# Supplementary Note: Sequential mutations in a 66-residue minibinder against a Mesorhizobium terminase small subunit

The target is the terminase small subunit from an unclassified Mesorhizobium, and the sequence shown may be one domain of it.

Target sequence: MTEIATPLADPVLPPVLAELLPINGILSALNPRQRIFIASYYSNGRNAAQAARDAGYASDGGSLAKNSGYALLHRRPKITAAVQRIDRILAHRFQNAFARSMDGDPHGSAVMSEVYPLLPKDMRP

Starting design: MSEEEKEEEEEELKSLFWEEAQSFLKNLEKWQRKKGISDEKFREIIKDFGKFMGPLYRALKKEIRQ

Predicted starting complex, target first:
């Protein structure tokens, strides 16, 4: 007997993402499955296929094209918008952290190291 | 030199450092991928880079403002 009916667990975000001021607003526009996709995507090195699997969008042995990681990132509007907003905020945070490091704030380099691996390659300095 | 001129030179220096940092980090990441260095270890390298570049920038800024 499974005692299950366990609801999907609240997603665990990387700490640097969880502390972004607009993150709760961004996530509130998403349903629970979409939130799990986002959290997995930024935790697993931006692997969209795995994030789709983690969120329950794809089944083993086959997935609907509309539920692939690529389709979710580029053609599912609420997910696409959330990723675009998060990526822009992360890029801005990295540049600001670099400027703070130049000004002698030791927090600057720590933030740089936390943010850099979350950036898409086309936004990395 | 006027205070305004010093501020302009500081902005120019900061911009130079930002442009060179972008180039340097891109080249380090290419090297990281070639050598198979983990992303986790590369995070430490980025942290050290920030700590290294700050003192260099501040030393040059002092020369501008003396």
């Amino acid at each position: 007997m499974t005692e299950i009916a366990t609801p999907l667990a609240d997603p665990v975000l990387p700490p640097v993402l969880a502390e972004l001021l607009p993150i709760n607003g961004i996530l509130s526009a998403l349903n629970p499955r979409q939130r799990i996709f986002i959290a997995s995507y930024y935790s697993n090195g931006r692997n969209a296929a795995q994030a789709a699997r983690d969120a329950g969008y794809a089944s083993d042995g086959g997935s609907l094209a509309k539920n692939s990681g690529y389709a979710l990132l580029h053609r599912r509007p609420k997910i696409t918008a959330a990723v675009q907003r998060i990526d822009r905020i992360l890029a801005h945070r990295f540049q600001n952290a670099f400027a703070r490091s130049m000004d002698g704030d030791p927090h600057g380099s720590a933030v740089m190291s936390e943010v850099y691996p979350l950036l898409p390659k086309d936004m990395r300095p | 030199m006027s205070e305004e001129e010093k501020e302009e030179e500081e902005e120019e220096l900061k911009s130079l450092f930002w442009e060179e940092a972008q180039s340097f980090l891109k080249n380090l990441e290419k090297w990281q991928r070639k050598k198979g260095i983990s992303d986790e270890k590369f995070r430490e390298i980025i942290k050290d880079f920030g700590k290294f570049m700050g003192p260099l920038y501040r030393a040059l800024k002092k020369e501008i403002r003396q």

All structures and all changes in binding described here come from computational modelling; none has been measured at the bench.

1. Checked in silico against the starting design, which serves as the first working design, the triple mutant alanine 21 to leucine, glutamate 29 to leucine and arginine 33 to tyrosine looks like a binder downgrade. All three residues sit on the binder's first helix. Before mutation, Ala21 rests against target Phe98, Glu29 hydrogen-bonds to target Tyr116 and pairs with the positive charge of target Arg124, and Arg33 lies uncomfortably near two like charges, target Lys121 and Arg124. The model does not settle on a reliable placement for the mutant, so no new contacts can be compared. Loss of the negative charge at position 29 is a likely contributor, since leucine cannot pair with Arg124, but the three mutations are not separated. The working design is unchanged.

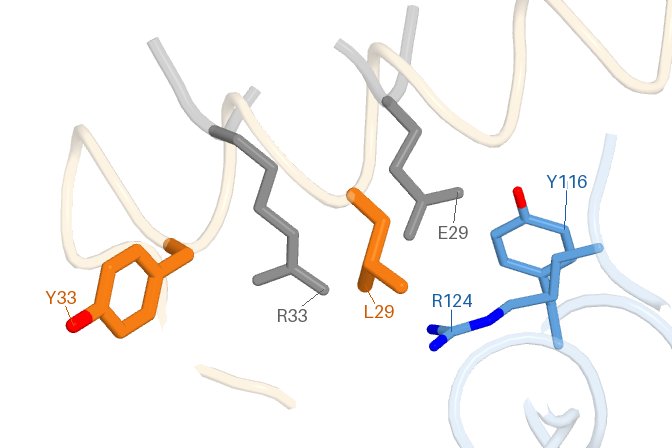
Close-up of glutamate 29 to leucine and arginine 33 to tyrosine, with the old side chains in gray, the new ones in orange and target residues Tyr116 and Arg124 in blue. Each close-up shows one of several predicted models, with close polar atoms joined by dashes; the text goes by what most predictions agree on, which may be fewer bonds.

2. Grafting isoleucine 46 to leucine onto the working design is predicted to loosen its grip on the target. Ile46 lies on the binder's second helix, where it packs against target Met112, Ser113 and Tyr116. Leucine is equally greasy and of the same size, differing only in where its side chain branches, so the result may reflect a demand for shape rather than for hydrophobicity. The model gives no dependable pose for this mutant, and the contacts therefore cannot test that idea. Isoleucine stays.

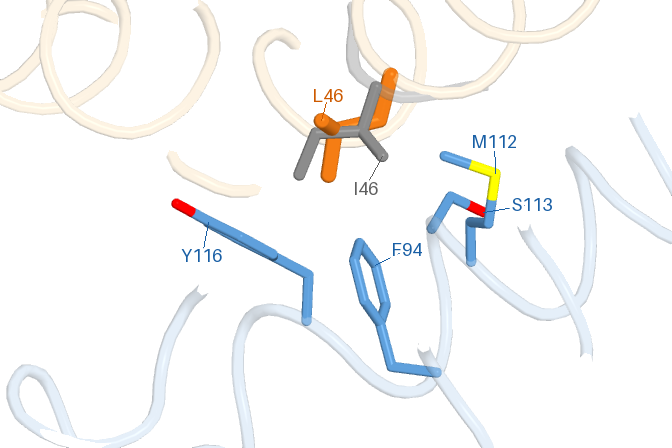
Close-up of isoleucine 46 to leucine beside target residues Phe94, Met112, Ser113 and Tyr116.

3. The entry for lysine 14 to tyrosine lists its predicted effect on binding as favorable, and by a large margin. On the first helix, Lys14 forms a salt bridge with target Asp103. Tyr14 gives up that charge pair and instead packs against target Phe98, Ala99 and Met102. Binder Arg58 also gains a side-chain hydrogen bond to the backbone of target Met102, while contacts from binder Leu25 to Phe94, Glu29 to Tyr116 and the Gly50 backbone to Ser101 are lost. The probable reason is that a broad aromatic ring suits this largely hydrophobic patch better than a lysine does. Tyrosine 14 is carried forward in the new working design.

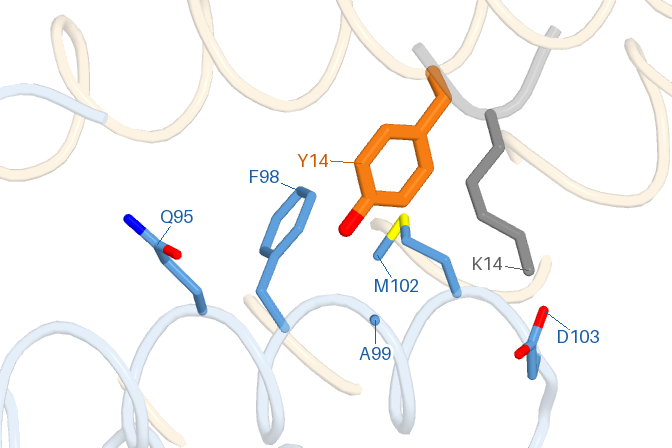
Close-up of lysine 14 to tyrosine with target residues Gln95, Phe98, Ala99, Met102 and Asp103.

4. Swap in phenylalanine 42 to tyrosine and the binder is predicted to end up binding just like the working design. Phe42, on the second helix, packs against target Tyr116; Tyr42 packs against target Pro117 instead. Around it, binder Leu25 picks up target Phe94 and binder Ile46 picks up Pro117. The added hydroxyl keeps the ring aromatic, which probably explains why the exchange is tolerated: one ring contact is traded for another. The mutation is not carried forward.

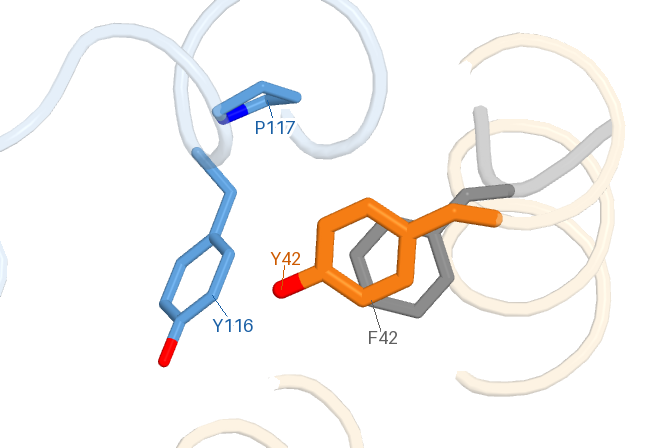
Close-up of phenylalanine 42 to tyrosine with target residues Tyr116 and Pro117.

5. There is reason to expect that arginine 43 to histidine makes binding to the target weaker. In the working design, Arg43 on the second helix packs against target Ser113. His43 leaves that residue and packs against target Pro117, while binder Glu29 regains contact with target Tyr116. Histidine is shorter than arginine and mostly uncharged at neutral pH, so the mutant probably suffers from the loss of a long, positively charged side chain here. The gain at Glu29 does not make up for it in the prediction. Arginine 43 is retained for now.

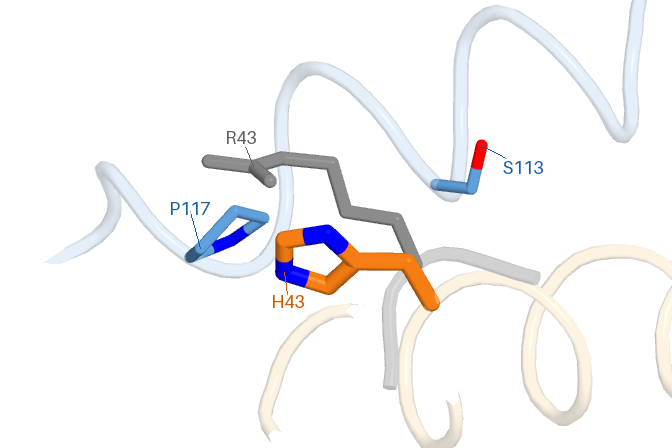
Close-up of arginine 43 to histidine with target residues Ser113 and Pro117.

6. In our computational screen, lysine 47 to arginine is predicted to leave binding unchanged. Lys47, on the second helix, lies against target Ser109 and Ala110. Arg47 keeps the contact with Ser109, drops Ala110 and adds a hydrogen bond to target Ser113. Both side chains are long and positively charged, which is presumably why one substitutes for the other at so little cost. The working design keeps lysine 47.

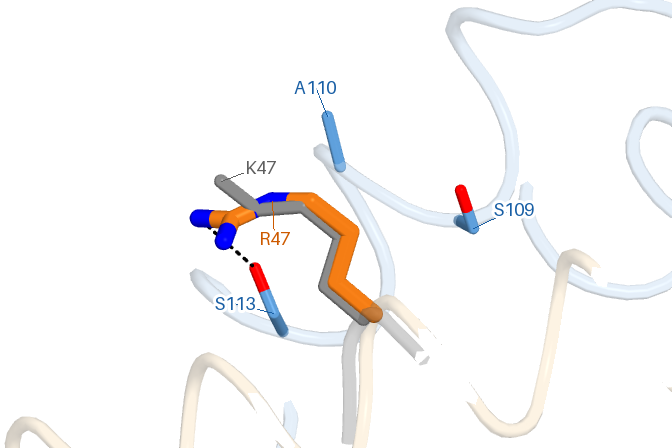
Close-up of lysine 47 to arginine with target residues Ser109, Ala110 and Ser113.

7. Checked in silico, the triple mutant tyrosine 14 to lysine, phenylalanine 49 to tryptophan and tyrosine 57 to asparagine looks like a severe binder downgrade. Lys14 recovers its salt bridge with target Asp103 and touches Met102, but Tyr14's packing on target Phe98 and Ala99 disappears. On the second helix, Trp49 packs against target Phe98 and Met112, where Phe49 only grazes Met112, and Asn57 hydrogen-bonds to the backbone of target Met102 while still packing on that residue. Binder Arg58 loses its hydrogen bonds to the backbones of target Ser101 and Met102. The reversal at position 14 agrees with the earlier preference for an aromatic ring there, though the other two mutations may share the blame. None is kept.

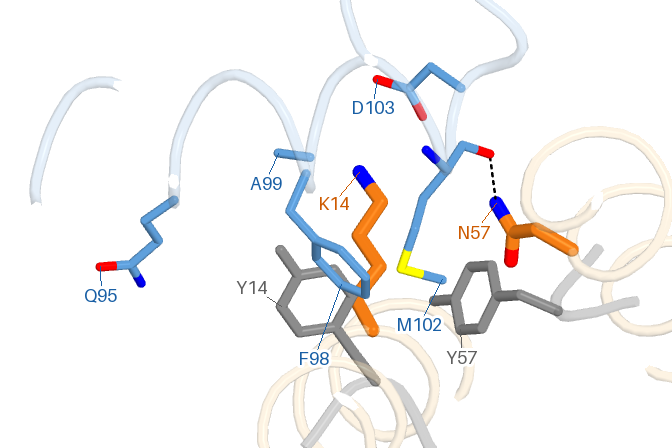
Close-up of tyrosine 14 to lysine and tyrosine 57 to asparagine with target residues Gln95, Phe98, Ala99, Met102 and Asp103.

8. Grafting lysine 51 to arginine onto the working design is predicted to leave its grip on the target unchanged. Lys51 is on the second helix at the margin of the interface, where it only just reaches target Ser109, and Arg51 does the same. With the positive charge preserved and so little contact at stake, a neutral result is what one would expect. Lysine 51 remains.

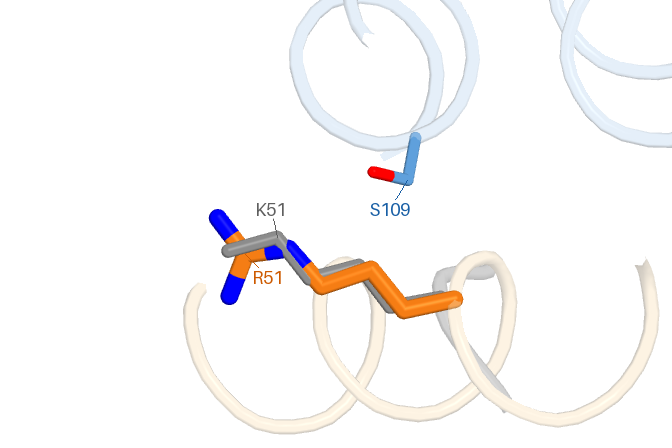
Close-up of lysine 51 to arginine with target residue Ser109.

9. The entry for the triple mutant arginine 43 to lysine, lysine 47 to arginine and phenylalanine 52 to lysine lists its predicted effect on binding as favorable, a plain gain. All three positions are on the second helix. Arg43 touches only target Ser113, whereas Lys43 packs against target Ser113, Glu114 and Pro117 and forms a salt bridge with Glu114. Arg47 retains the packing of its predecessor on target Ser109 and Ala110, and position 52 has no lasting target contact before or after. The new charge pair with Glu114 is a plausible source of the gain. Arginine 47 proved neutral when tried alone, but the contributions of lysine 43 and lysine 52 are not isolated. All three mutations join tyrosine 14 in the working design.

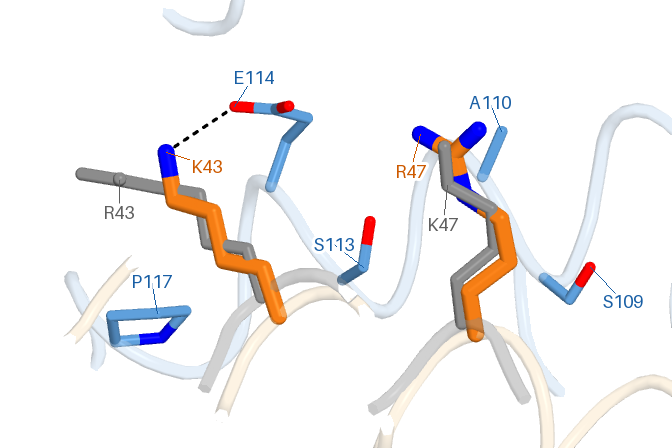
Close-up of lysine 47 to arginine and arginine 43 to lysine with target residues Ser109, Ala110, Ser113, Glu114 and Pro117.

10. Swap in glutamate 29 to glycine, lysine 43 to leucine and methionine 53 to valine and the binder is predicted to end up a far weaker binder. Glu29, paired with target Lys121 in this version of the working design, becomes a glycine with no steady contact. Leu43 packs against target Ser113 and Tyr116 but cannot keep the salt bridge with Glu114. Val53 packs on target Met102, which Met53 only skims along with Phe98. The whole pose shifts: binder Tyr14 loses Phe98, and binder Asp39 forms a new salt bridge with target Arg124. The removal of two charged partners is a reasonable explanation, although the mutations cannot be told apart. The working design stands.

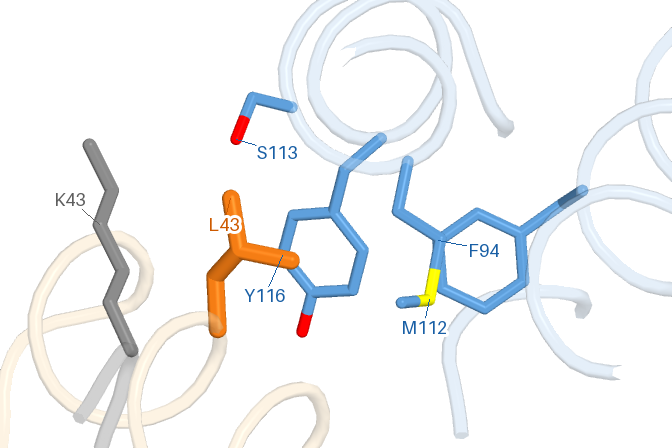
Close-up of lysine 43 to leucine, the old binder laid onto the new pose, with target residues Phe94, Met112, Ser113 and Tyr116.

11. There is reason to expect that phenylalanine 17 to tyrosine makes binding to the target neither stronger nor weaker. Phe17, on the first helix, lightly touches target Phe98 and Met102; Tyr17 packs more firmly on Met102. Binder Glu29 gains a hydrogen bond to target Tyr116 and contact with Arg124, and binder Phe42 reaches Pro117, but the backbone of binder Lys26 loses its hydrogen bond to Tyr116. Tyrosine keeps the aromatic ring, which probably accounts for the small net effect. Phenylalanine 17 is kept.

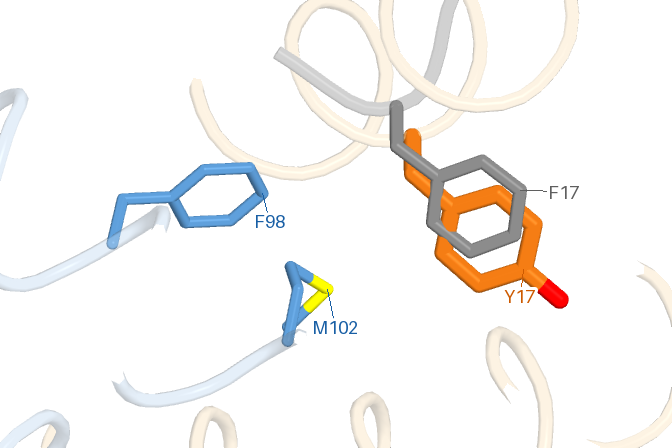
Close-up of phenylalanine 17 to tyrosine with target residues Phe98 and Met102.

12. In our computational screen, the triple mutant phenylalanine 17 to isoleucine, alanine 21 to arginine and arginine 47 to isoleucine is predicted to weaken binding drastically. In the working design, Phe17 grazes target Phe98 and Met102, Ala21 packs on Phe98, and Arg47 packs on target Ser109 and Ala110. The mutant yields no trustworthy pose, so its contacts are unknown. One likely problem is arginine 21, a long charged side chain placed where a small alanine fits against an aromatic ring, but the other two mutations could matter as much. None is carried forward.

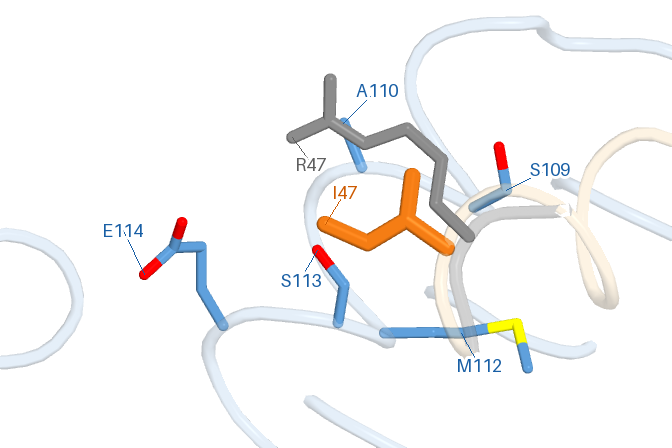
Close-up of arginine 47 to isoleucine, the mutant laid onto the earlier design's pose, with target residues Ser109, Ala110, Met112, Ser113 and Glu114.

13. Checked in silico, isoleucine 46 to glycine looks like a binder downgrade, and a large one. Ile46 packs against target Met112, Ser113 and Tyr116, while Gly46 merely brushes Ser113. Nearby, binder Phe42 loses Tyr116, and binder Lys43 loses both its salt bridge with Glu114 and its contact with Pro117. New contacts appear elsewhere, including a hydrogen bond from the side chain of binder Gln22 to the backbone of target Met123, without rescuing the prediction. Since glycine has no side chain to bury, the likely cause is the loss of hydrophobic bulk. Isoleucine 46 stays.

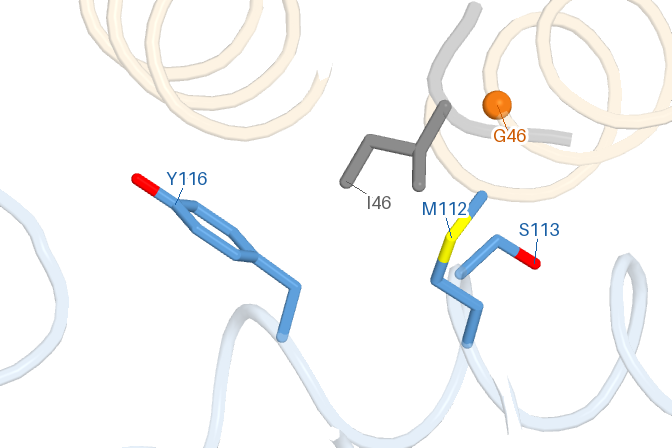
Close-up of isoleucine 46 to glycine with target residues Met112, Ser113 and Tyr116.

14. Grafting glycine 50 to isoleucine onto the working design is predicted to improve its grip on the target, again by a plain margin. Gly50, on the second helix, comes only marginally close to target Ser101, Met102, Ser109 and Met112. Ile50 packs against target Phe98, Ser109 and Met112. Binder Leu25 gains Phe94, Lys26 gains Pro125 and Glu29 gains a hydrogen bond to Tyr116; in exchange, the Lys26 backbone loses its hydrogen bond to Tyr116, Lys43 loses Pro117 and Ile46 loses Met112. The added hydrophobic side chain, set against Phe98 and Met112, probably drives the gain. Isoleucine 50 enters the working design.

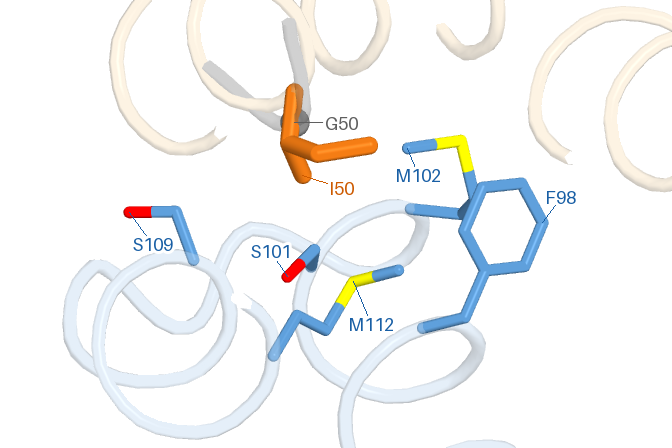
Close-up of glycine 50 to isoleucine with target residues Phe98, Ser101, Met102, Ser109 and Met112.

15. The entry for glutamate 29 to aspartate lists its predicted effect on binding as null. Glu29 hydrogen-bonds to target Tyr116 and forms a salt bridge with target Arg124. Asp29 preserves both interactions and also packs on Tyr116, while binder Met53 gains contact with Phe98. The two residues carry the same negative charge, which is probably what this position chiefly needs. Glutamate 29 is retained.

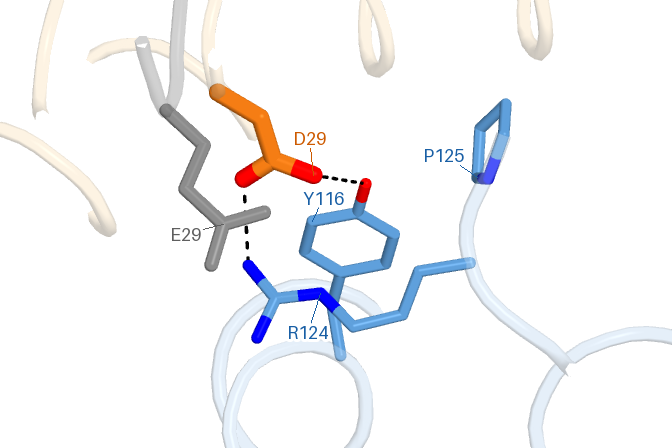
Close-up of glutamate 29 to aspartate with target residues Tyr116, Arg124 and Pro125.

16. Swap in alanine 21 to valine, leucine 25 to tyrosine and lysine 43 to phenylalanine and the binder is predicted to end up a far weaker binder. Ala21 and Leu25 are on the first helix, packing on target Phe98 and on target Phe94 and Tyr116, respectively. Lys43, on the second, packs on target Ser113 and Glu114 and pairs with the latter's charge. No reliable pose emerges for the mutant. Phenylalanine 43 certainly cannot form that salt bridge, which may explain part of the loss, but the shares of the three mutations remain unknown. The working design is unchanged.

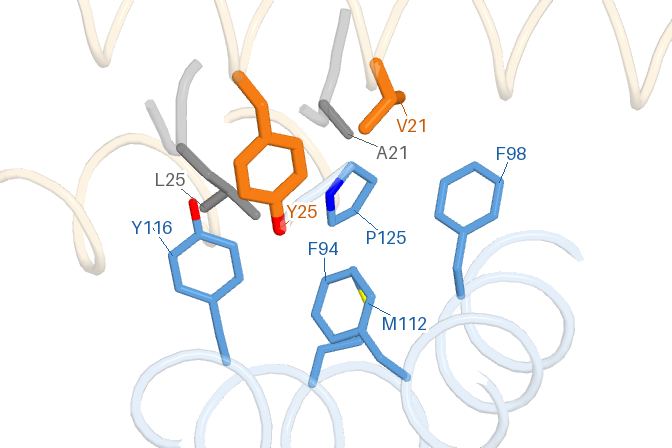
Close-up of leucine 25 to tyrosine and alanine 21 to valine with target residues Phe94, Phe98, Met112, Tyr116 and Pro125.

17. There is reason to expect that phenylalanine 17 to serine, lysine 51 to aspartate and leucine 60 to lysine together make binding to the target much weaker. Phe17 skims target Phe98 and Met102, Lys51 barely reaches target Ser109, and Leu60 has no steady target contact. The model again offers no dependable pose. Serine is small and polar, so it probably serves poorly beside Phe98 and Met102, yet the slight contacts of all three original residues do not explain so large a drop. None of the mutations is kept.

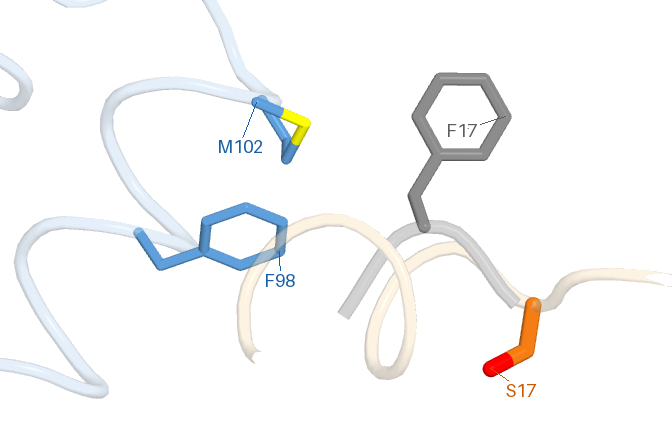
Close-up of phenylalanine 17 to serine, the mutant laid onto the earlier design's pose, with target residues Phe98 and Met102.

The best design overall is therefore the one established by isoleucine 50. It combines tyrosine 14, lysine 43, arginine 47, isoleucine 50 and lysine 52, and its predicted improvement over the starting design is large.

Final design: MSEEEKEEEEEELYSLFWEEAQSFLKNLEKWQRKKGISDEKFKEIIRDFIKKMGPLYRALKKEIRQ

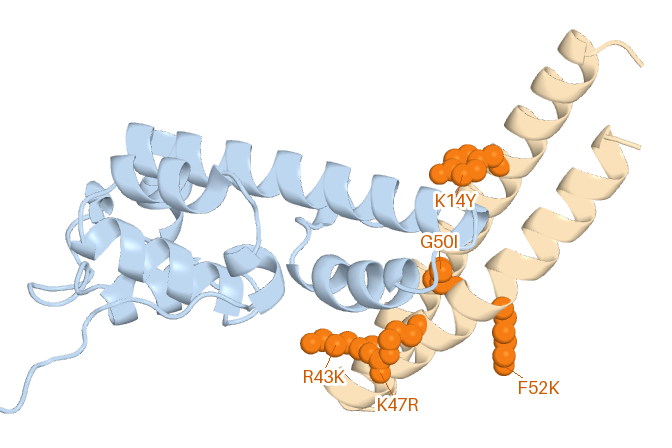
The whole final complex, with the target in pale blue, the binder in pale orange and the side chains that differ from the start shown as orange spheres.

Taken together, the predictions favor a binder that covers the target's hydrophobic surface and places charges at its edge. Position 14 favors an aromatic ring against target Phe98, Ala99 and Met102, even at the price of a salt bridge with Asp103. Position 50 favors isoleucine over glycine, filling space beside Phe98 and Met112. Position 46 favors isoleucine specifically, as both leucine and glycine score as losses. Positions 17 and 42 accept either phenylalanine or tyrosine; isoleucine and serine at 17 appear only in failing combinations.

Charge matters around this core. Position 29 favors an acid, glutamate or aspartate, near Tyr116 and Arg124. Position 43 favors a long, positively charged side chain, with lysine the likely best choice because it pairs with Glu114, though its benefit was never isolated. Positions 47 and 51 accept lysine or arginine. Trp18, Tyr57 and Arg58 also contribute contacts in the final model, Arg58 through hydrogen bonds to the backbones of Ser101 and Met102; of these only Tyr57 was varied, and never alone.

The changes to avoid are trimming the side chain at 46 and removing the charge at 29 or 43. Enlarging alanine 21 is also best avoided, with the caution that leucine, arginine and valine there were each tested only alongside other mutations.